# Designing a minibinder against IraM

The target is the anti-adapter protein IraM from Phytobacter massiliensis, or possibly one domain of it. Its site combines largely hydrophobic strands, their connecting loops and one face of a helix.

Target sequence: MQLEVLQNLVCPQTKCGFALAISANNFKLIFCYEGPYFLQPGDTLCTAQFGLVVNGKISSLAIIHIFPHSIAFWSLLRDKLACPGNREPFSGECALFHMCQLEICPWIGKSK

Starting binder, 76 residues: MIEIYESEGGDNLIFAKRFKEDGIRYIPMKKGDEDAPPVYYDTDEELSEDELIEIYYKEKGQFKSNEDLLEFVLSR

Modelled complex:
């Protein structure tokens, strides 16, 4: 199945991402995933038996959970996940930067 | 390792099949039903579409809401 990422939310405490994606058949899913990087809007996903293919390349990302999309659930995720970068537009500054558990901030692209 | 496919019948279901070290996790869910949580069903056997449809309706309510499922996910 092929999908396009529409939005991504970051959970620094668990180091997971939550990607909202739309399938070629116009239904939406939310993927909870982990790995060495976070998905971005516009990324192409292909689900396969051997793993998740991102932008035509086999990835090291692991899908942990899948949810059907809902507006209410996506809003719940955004409110519950305590990452300032999940809010748009992100200003490029994070007051929690030095306390964040992520090695590299996906919103700023800066290592600690 | 994950496969996602749609029901061929009129049940309006999506099936996810996640391979784990100790078996298979099937995740039947309603397509387009915004408030219906998925069902998680762990097994070591390959299941047919008809079996997965039966499991969805038998086990629906496993999670009371997506919030309940999310709490489960985040607590692990």
């Amino acid at each position: 199945m092929q999908l396009e990422v529409l939005q991504n939310l970051v959970c620094p405490q668990t180091k997971c991402g939550f990607a909202l994606a739309i399938s070629a058949n116009n239904f939406k899913l939310i993927f909870c995933y982990e790995g060495p990087y976070f998905l971005q809007p516009g990324d192409t996903l292909c689900t396969a038996q051997f793993g998740l293919v991102v932008n035509g390349k086999i990835s090291s990302l692991a899908i942990i959970h899948i949810f059907p999309h809902s507006i209410a659930f996506w809003s719940l995720l955004r409110d519950k996940l305590a990452c300032p970068g999940n809010r748009e537009p992100f200003s490029g500054e994070c007051a929690l930067f030095h306390m964040c558990q992520l090695e590299i901030c996906p919103w700023i692209g800066k290592s600690k | 390792m994950i496969e996602i496919y749609e029901s061929e019948g009129g049940d309006n279901l999506i099936f996810a099949k996640r391979f784990k070290e100790d078996g298979i996790r099937y995740i039947p869910m309603k397509k387009g039903d915004e408030d219906a949580p998925p069902v998680y069903y762990d097994t070591d056997e390959e299941l047919s579409e008809d079996e997965l449809i039966e499991i969805y309706y038998k086990e629906k309510g496993q999670f009371k809401s997506n919030e309940d499922l999310l709490e489960f996910v985040l607590s692990r």

All structures and outcomes here are model predictions, and experiments might show something different. Each variant is made from, and compared with, the best design so far, called the working design.

## E to D at position 6

Problem: In the binder's first strand, E6 hydrogen-bonds to target N25 and lies against F27. What does a shorter acid do?

Solution: The substitution is predicted to strengthen binding and is kept. D6 only grazes target M1 and N25, but binder I4 gains backbone hydrogen bonds with target M1 and T47. The benefit may come from how the strand settles.

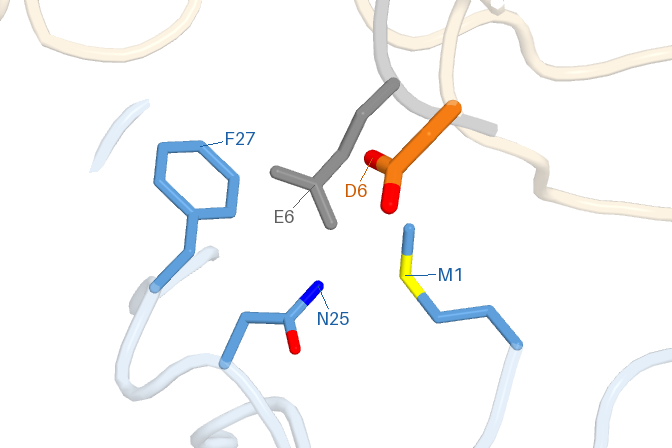
E to D at position 6 near target M1, N25 and F27, with the old side chain gray, the new one orange and target residues blue. In every panel, a dashed line is a polar contact in that particular model; a bond that most other predictions lack is treated as absent in the text.

## I to S at position 2, I to L at position 14

Problem: Binder I2, in the first strand, touches target I63, while I14, in the second, touches F27. How do a small polar residue and a differently branched one fare?

Solution: Predicted affinity increases, and both substitutions carry forward. S2 hydrogen-bonds to the backbone of target I63, and L14 reaches target M1 and I66 as well as F27. Either the polar anchor or the wider hydrophobic contact could be responsible.

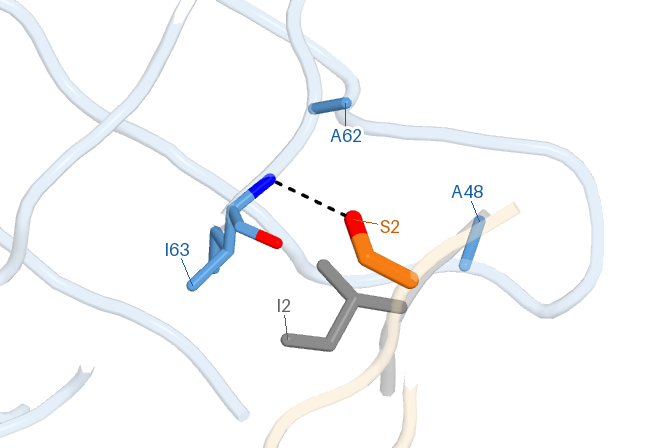
I to S at position 2, with target A48, A62 and I63.

## I to W at position 4, L to W at position 74

Problem: Binder I4 contacts target T47, I63 and I66, and L74, in the second helix, meets target L81. What happens with tryptophan at both?

Solution: The pair is predicted to weaken binding greatly and is discarded. W4 spreads onto target M1, L3, L29 and F31 but loses the backbone hydrogen bond to T47. W74 adds target F18 and K80. The bulky rings may disturb the fit despite touching more surface.

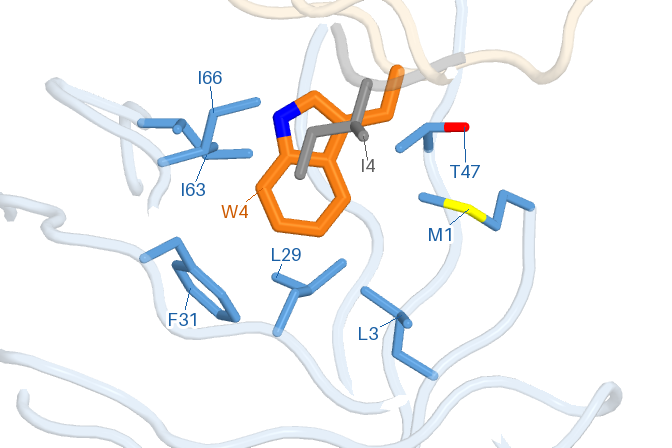
I to W at position 4, among target M1, L3, L29, F31, T47, I63 and I66.

## E to D at position 54

Problem: Binder E54, in the first helix, has no lasting target contact. Does shortening it matter?

Solution: Predicted affinity is essentially unchanged, so the working design stays. D54 also sits clear of the target and keeps the same charge, which probably explains the indifference.

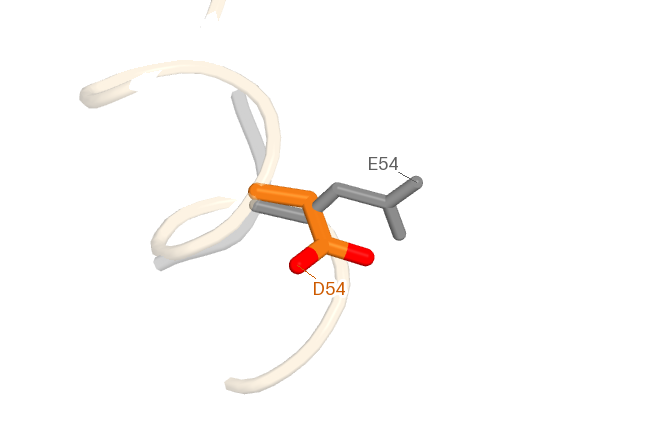
E to D at position 54, with no target residue close enough to draw.

## S to T at position 2, R to Y at position 18, E to Y at position 67

Problem: Binder S2 hydrogen-bonds to target I63, R18 in the second strand rests against I64, and E67 in the second helix touches L76. What do an added methyl and two aromatic rings bring?

Solution: Predicted affinity decreases, and the variant is dropped. T2 trades the I63 bond for backbone pairing with target A48. Y18 hydrogen-bonds to the target I64 backbone, and Y67 still meets L76. Losing serine's anchor may contribute, but no substitution is isolated.

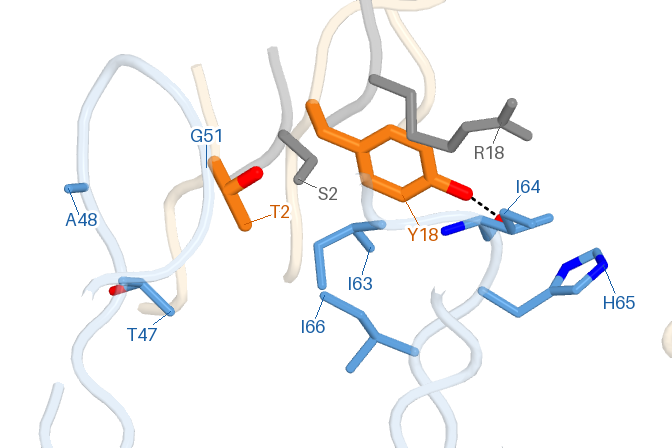
S to T at position 2 and R to Y at position 18, near target T47, A48, I63 and I64.

## D to E at position 6, L to M at position 74, R to K at position 76

Problem: Binder D6 grazes target M1, L74 touches L81, and the terminal R76 forms a salt bridge with target E34. How do three conservative substitutions fare?

Solution: Together they are predicted to weaken binding sharply, and none is kept. E6 regains target N25 and F27, and M74 extends to C11 and T14. However, K76 loses the salt bridge and binder S2 loses its hydrogen bond, which may outweigh those gains.

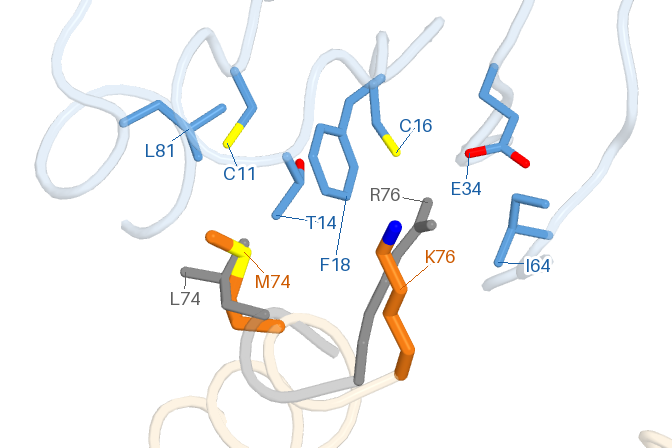
L to M at position 74 and R to K at position 76, near target C11, T14, E34 and L81.

## P to L at position 37

Problem: Binder P37 lies in a loop and makes no sustained target contact. What follows from leucine there?

Solution: Predicted affinity falls, so proline stays. L37 finds no partner either, and neighboring binder P38 loses target F67. Proline's rigid ring may help hold this loop in place.

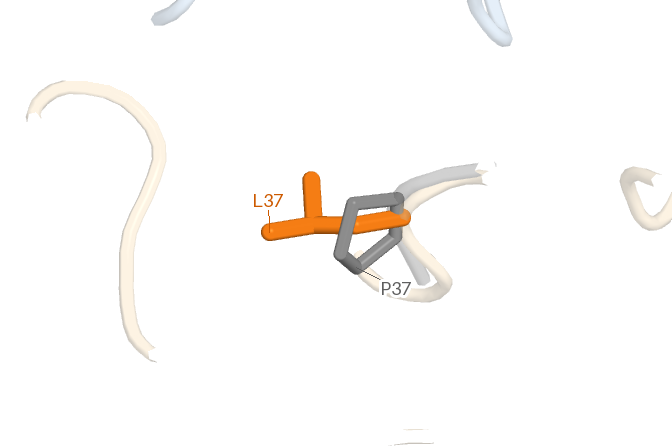
P to L at position 37, with no target residue near enough to show.

## A to F at position 16, E to D at position 49

Problem: Binder A16, in the second strand, touches target I66, while E49, in the first helix, is off the interface. What is the effect of a large ring and a shorter acid?

Solution: Predicted binding holds about level, and the working design stands. F16 adds target I63 and I64, while D49 touches nothing. Binder S2 loses its hold on I63, so gains and losses may cancel.

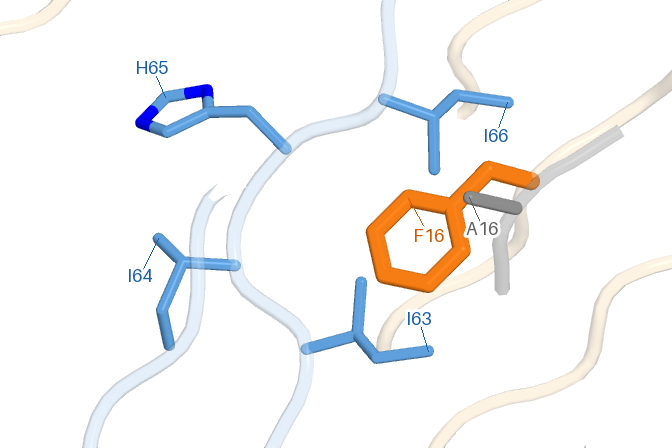
A to F at position 16, beside target I63, I64, H65 and I66.

## I to M at position 4, D to E at position 6, L to H at position 69

Problem: Binder I4 meets target T47, I63 and I66, and D6 brushes M1. In the second helix, L69 touches target F67 and F73. How does this combination fare?

Solution: It is predicted to strengthen binding and becomes the working design. M4 keeps the backbone hydrogen bond to target T47 and contacts L29 and I63. E6 rests against target M1, and H69 retains F67. Flexible methionine may suit this hydrophobic patch, though the credit cannot be divided. Aspartate at position 6 is evidently not essential.

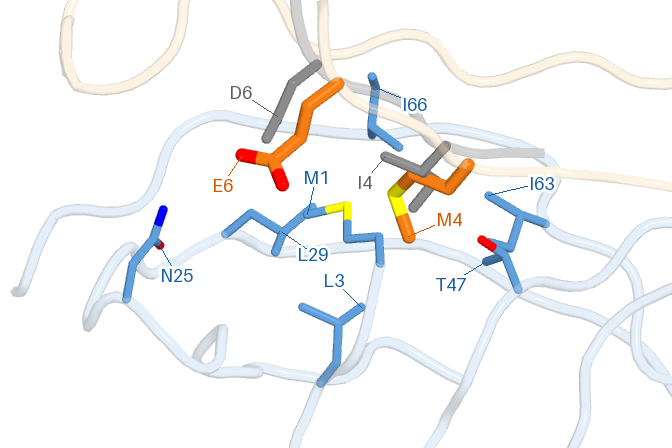
I to M at position 4 and D to E at position 6, near target M1, L29, T47 and I63.

## E to D at position 34, S to N at position 75

Problem: Binder E34, in a loop, touches target S70, and S75, in the second helix, has no regular partner. Do similar polar residues make a difference?

Solution: Predicted affinity scarcely moves, and neither is adopted. D34 still meets target S70 and N75 remains free, so the interface seems to tolerate both.

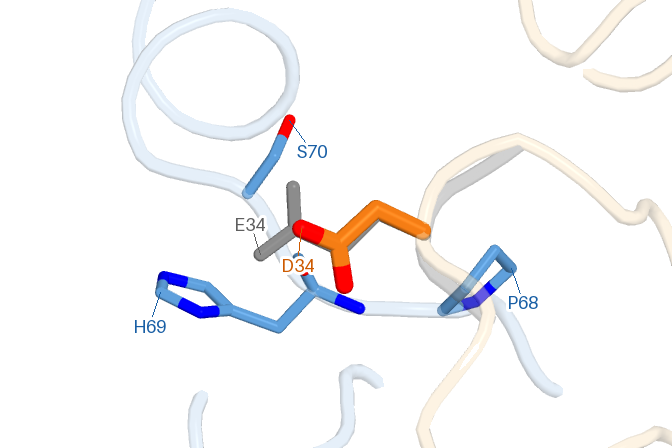
E to D at position 34, near target P68, H69 and S70.

## L to V at position 14, L to W at position 70, V to M at position 73

Problem: Binder L14 touches target M1 and F27. In the second helix, L70 contacts target F67, F73 and L77, and V73 meets F18, H65 and F67. What comes of shrinking the first and enlarging the others?

Solution: Predicted affinity drops steeply, and the variant is set aside. It has no reliable modelled placement, so its contacts are unknown. Crowding at the helix or reduced reach from position 14 could be responsible.

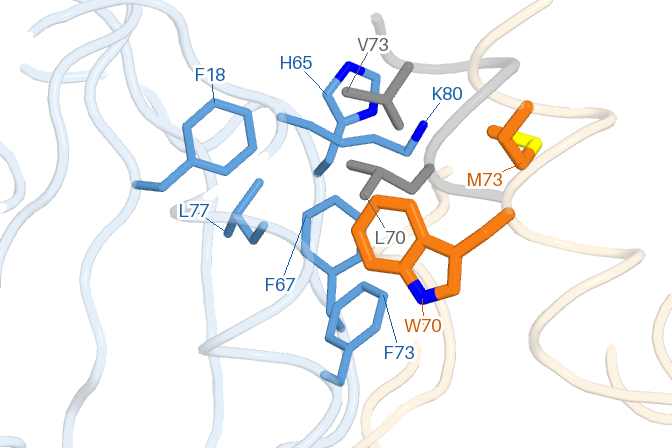
L to W at position 70 and V to M at position 73, overlaid on the earlier pose near target F18, F67, F73 and L77.

## R to L at position 18, P to A at position 38

Problem: Binder R18 lies against target I64, and the loop residue P38 touches I66. How do leucine and alanine compare?

Solution: They are predicted to weaken binding severely and are not kept. L18 only skims target I63 through I66, and A38 loses contact. Binder S2 and M4 also lose their hydrogen bonds, suggesting a disturbance that spreads along the sheet.

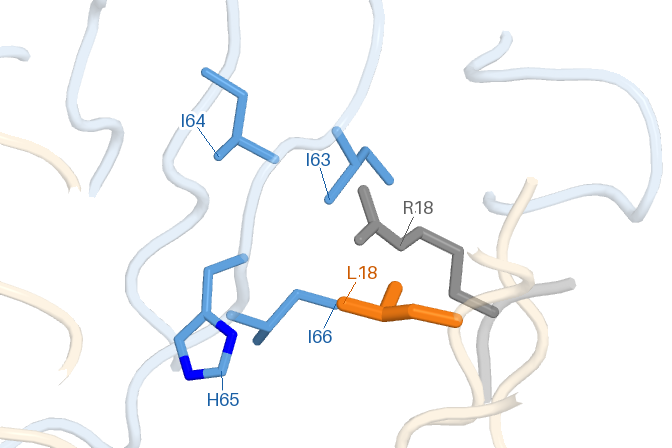
R to L at position 18 near target I63 through I66, with the old binder overlaid on the new pose.

## L to A at position 14, E to R at position 34, L to M at position 74

Problem: Binder L14 meets target M1 and F27, E34 touches S70, and L74 contacts K80. What follows a truncation, a charge reversal and a more flexible side chain?

Solution: A large decrease in predicted affinity leaves the working design in place. The binder adopts a different pose, with A14 and R34 out of contact and M74 against target C11 and L81. Losing leucine's hydrophobic support at position 14 is one possible cause.

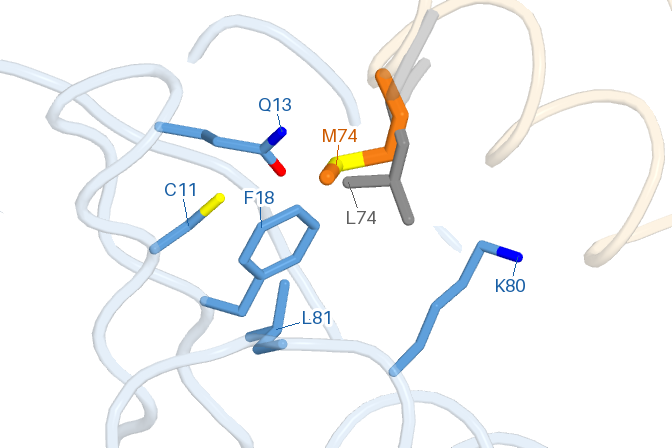
L to M at position 74, near target C11, F18, K80 and L81.

## M to E at position 1, I to R at position 27, G to L at position 32

Problem: Binder M1 touches target F50, I27 in the third strand touches I66, and the loop residue G32 has no stable contact. What do two charges and a leucine do?

Solution: Predicted affinity decreases greatly, and the variant is dropped. No dependable pose emerges. The charges may be poorly suited to hydrophobic partners, or the loop may need glycine's flexibility.

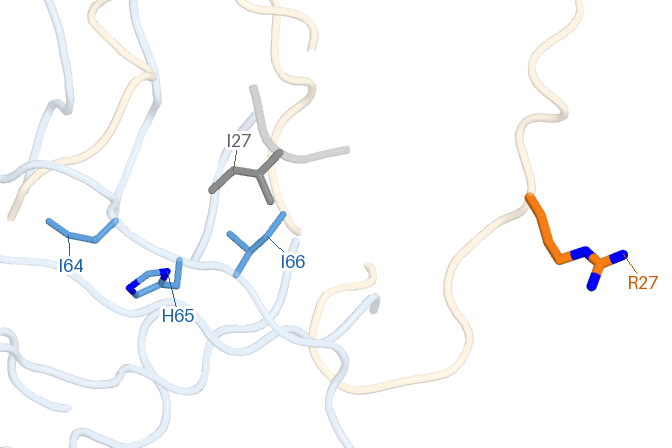
I to R at position 27, overlaid on the earlier pose near target I64, H65 and I66.

## S to Y at position 2, I to T at position 27, M to I at position 29

Problem: Binder S2 hydrogen-bonds to target I63. In the third strand, I27 touches target I66, and M29 spans I66, F67 and P68. How do these replacements fare?

Solution: The set is predicted to weaken binding and is not adopted. T27 and I29 keep the same partners, while Y2 touches target I63 without the hydrogen bond. Binder M4 also loses target L29 and I63, so the ring may be displacing the first strand.

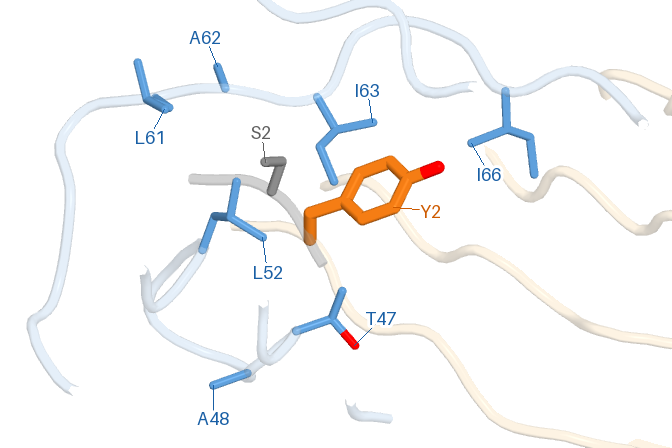
S to Y at position 2, near target T47, A48, L52 and I63.

## I to M at position 27, D to F at position 33, L to E at position 74

Problem: Binder I27 contacts target I66, the loop residue D33 grazes P68, and L74 lies against K80. What results when an acid is removed from the loop and another added to the helix?

Solution: Predicted affinity falls sharply, and the working design is retained. The complex is too uncertain to assign contacts. Glutamate could in principle pair with target K80, but may fit badly beside the nearby hydrophobic residues.

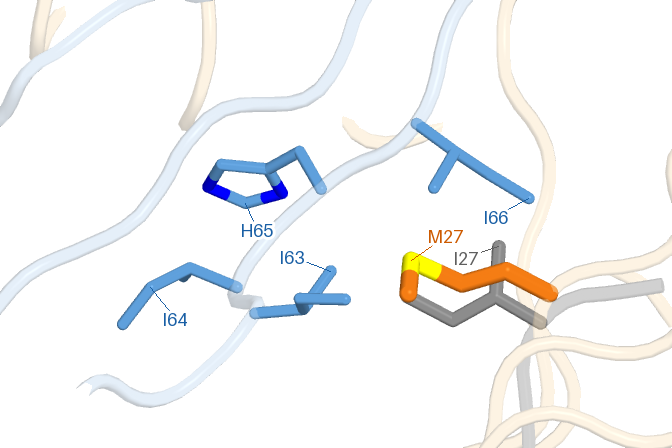
I to M at position 27, overlaid on the earlier pose near target I63 through I66.

## The final design

The best design carries I to S at position 2, I to M at position 4, I to L at position 14 and L to H at position 69, with position 6 back at glutamate. Its predicted affinity is far higher than at the start, and its interface is modelled with confidence.

Final sequence: MSEMYESEGGDNLLFAKRFKEDGIRYIPMKKGDEDAPPVYYDTDEELSEDELIEIYYKEKGQFKSNEDHLEFVLSR

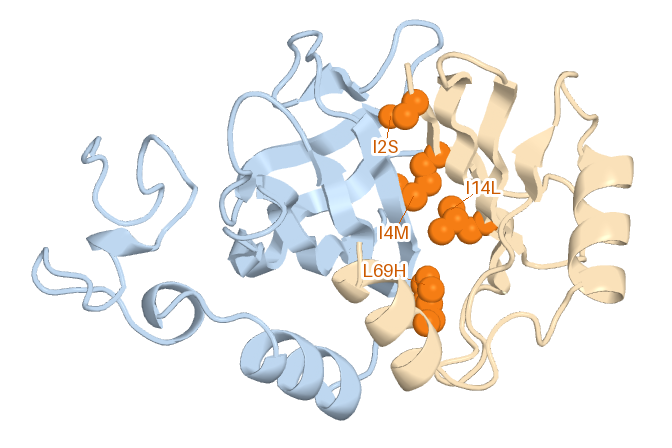
The final complex, with the target pale blue, the binder pale orange and side chains that differ from the start as orange spheres.

## What IraM wants from a binder

The predictions favor a binder sheet that covers target I63 through P68 and is anchored by hydrogen bonds. Small, polar S2 binds the target I63 backbone, and the backbone of flexible M4 binds T47. Binder L14 supplies hydrophobic contact with target M1 and F27, while I27, M29 and P38 gather around I66. Binder R18 rests against target I64, and the aromatic Y40 hydrogen-bonds to H65.

On the binder's helix, the predictions favor moderately sized aliphatic residues: L70 against target F67, F73 and L77, V73 against F18, H65 and F67, and L74 against K80. Histidine fits at position 69, and either acid can serve at positions 6 and 34.

They disfavor replacing P37 with leucine, and combinations that put tryptophan at position 4, 70 or 74, shrink L14, charge position 1 or 27, or replace S2, R18 or L74. Because most substitutions come in groups, these cautions are tentative for any single position. Touching more of the target does not by itself raise predicted affinity.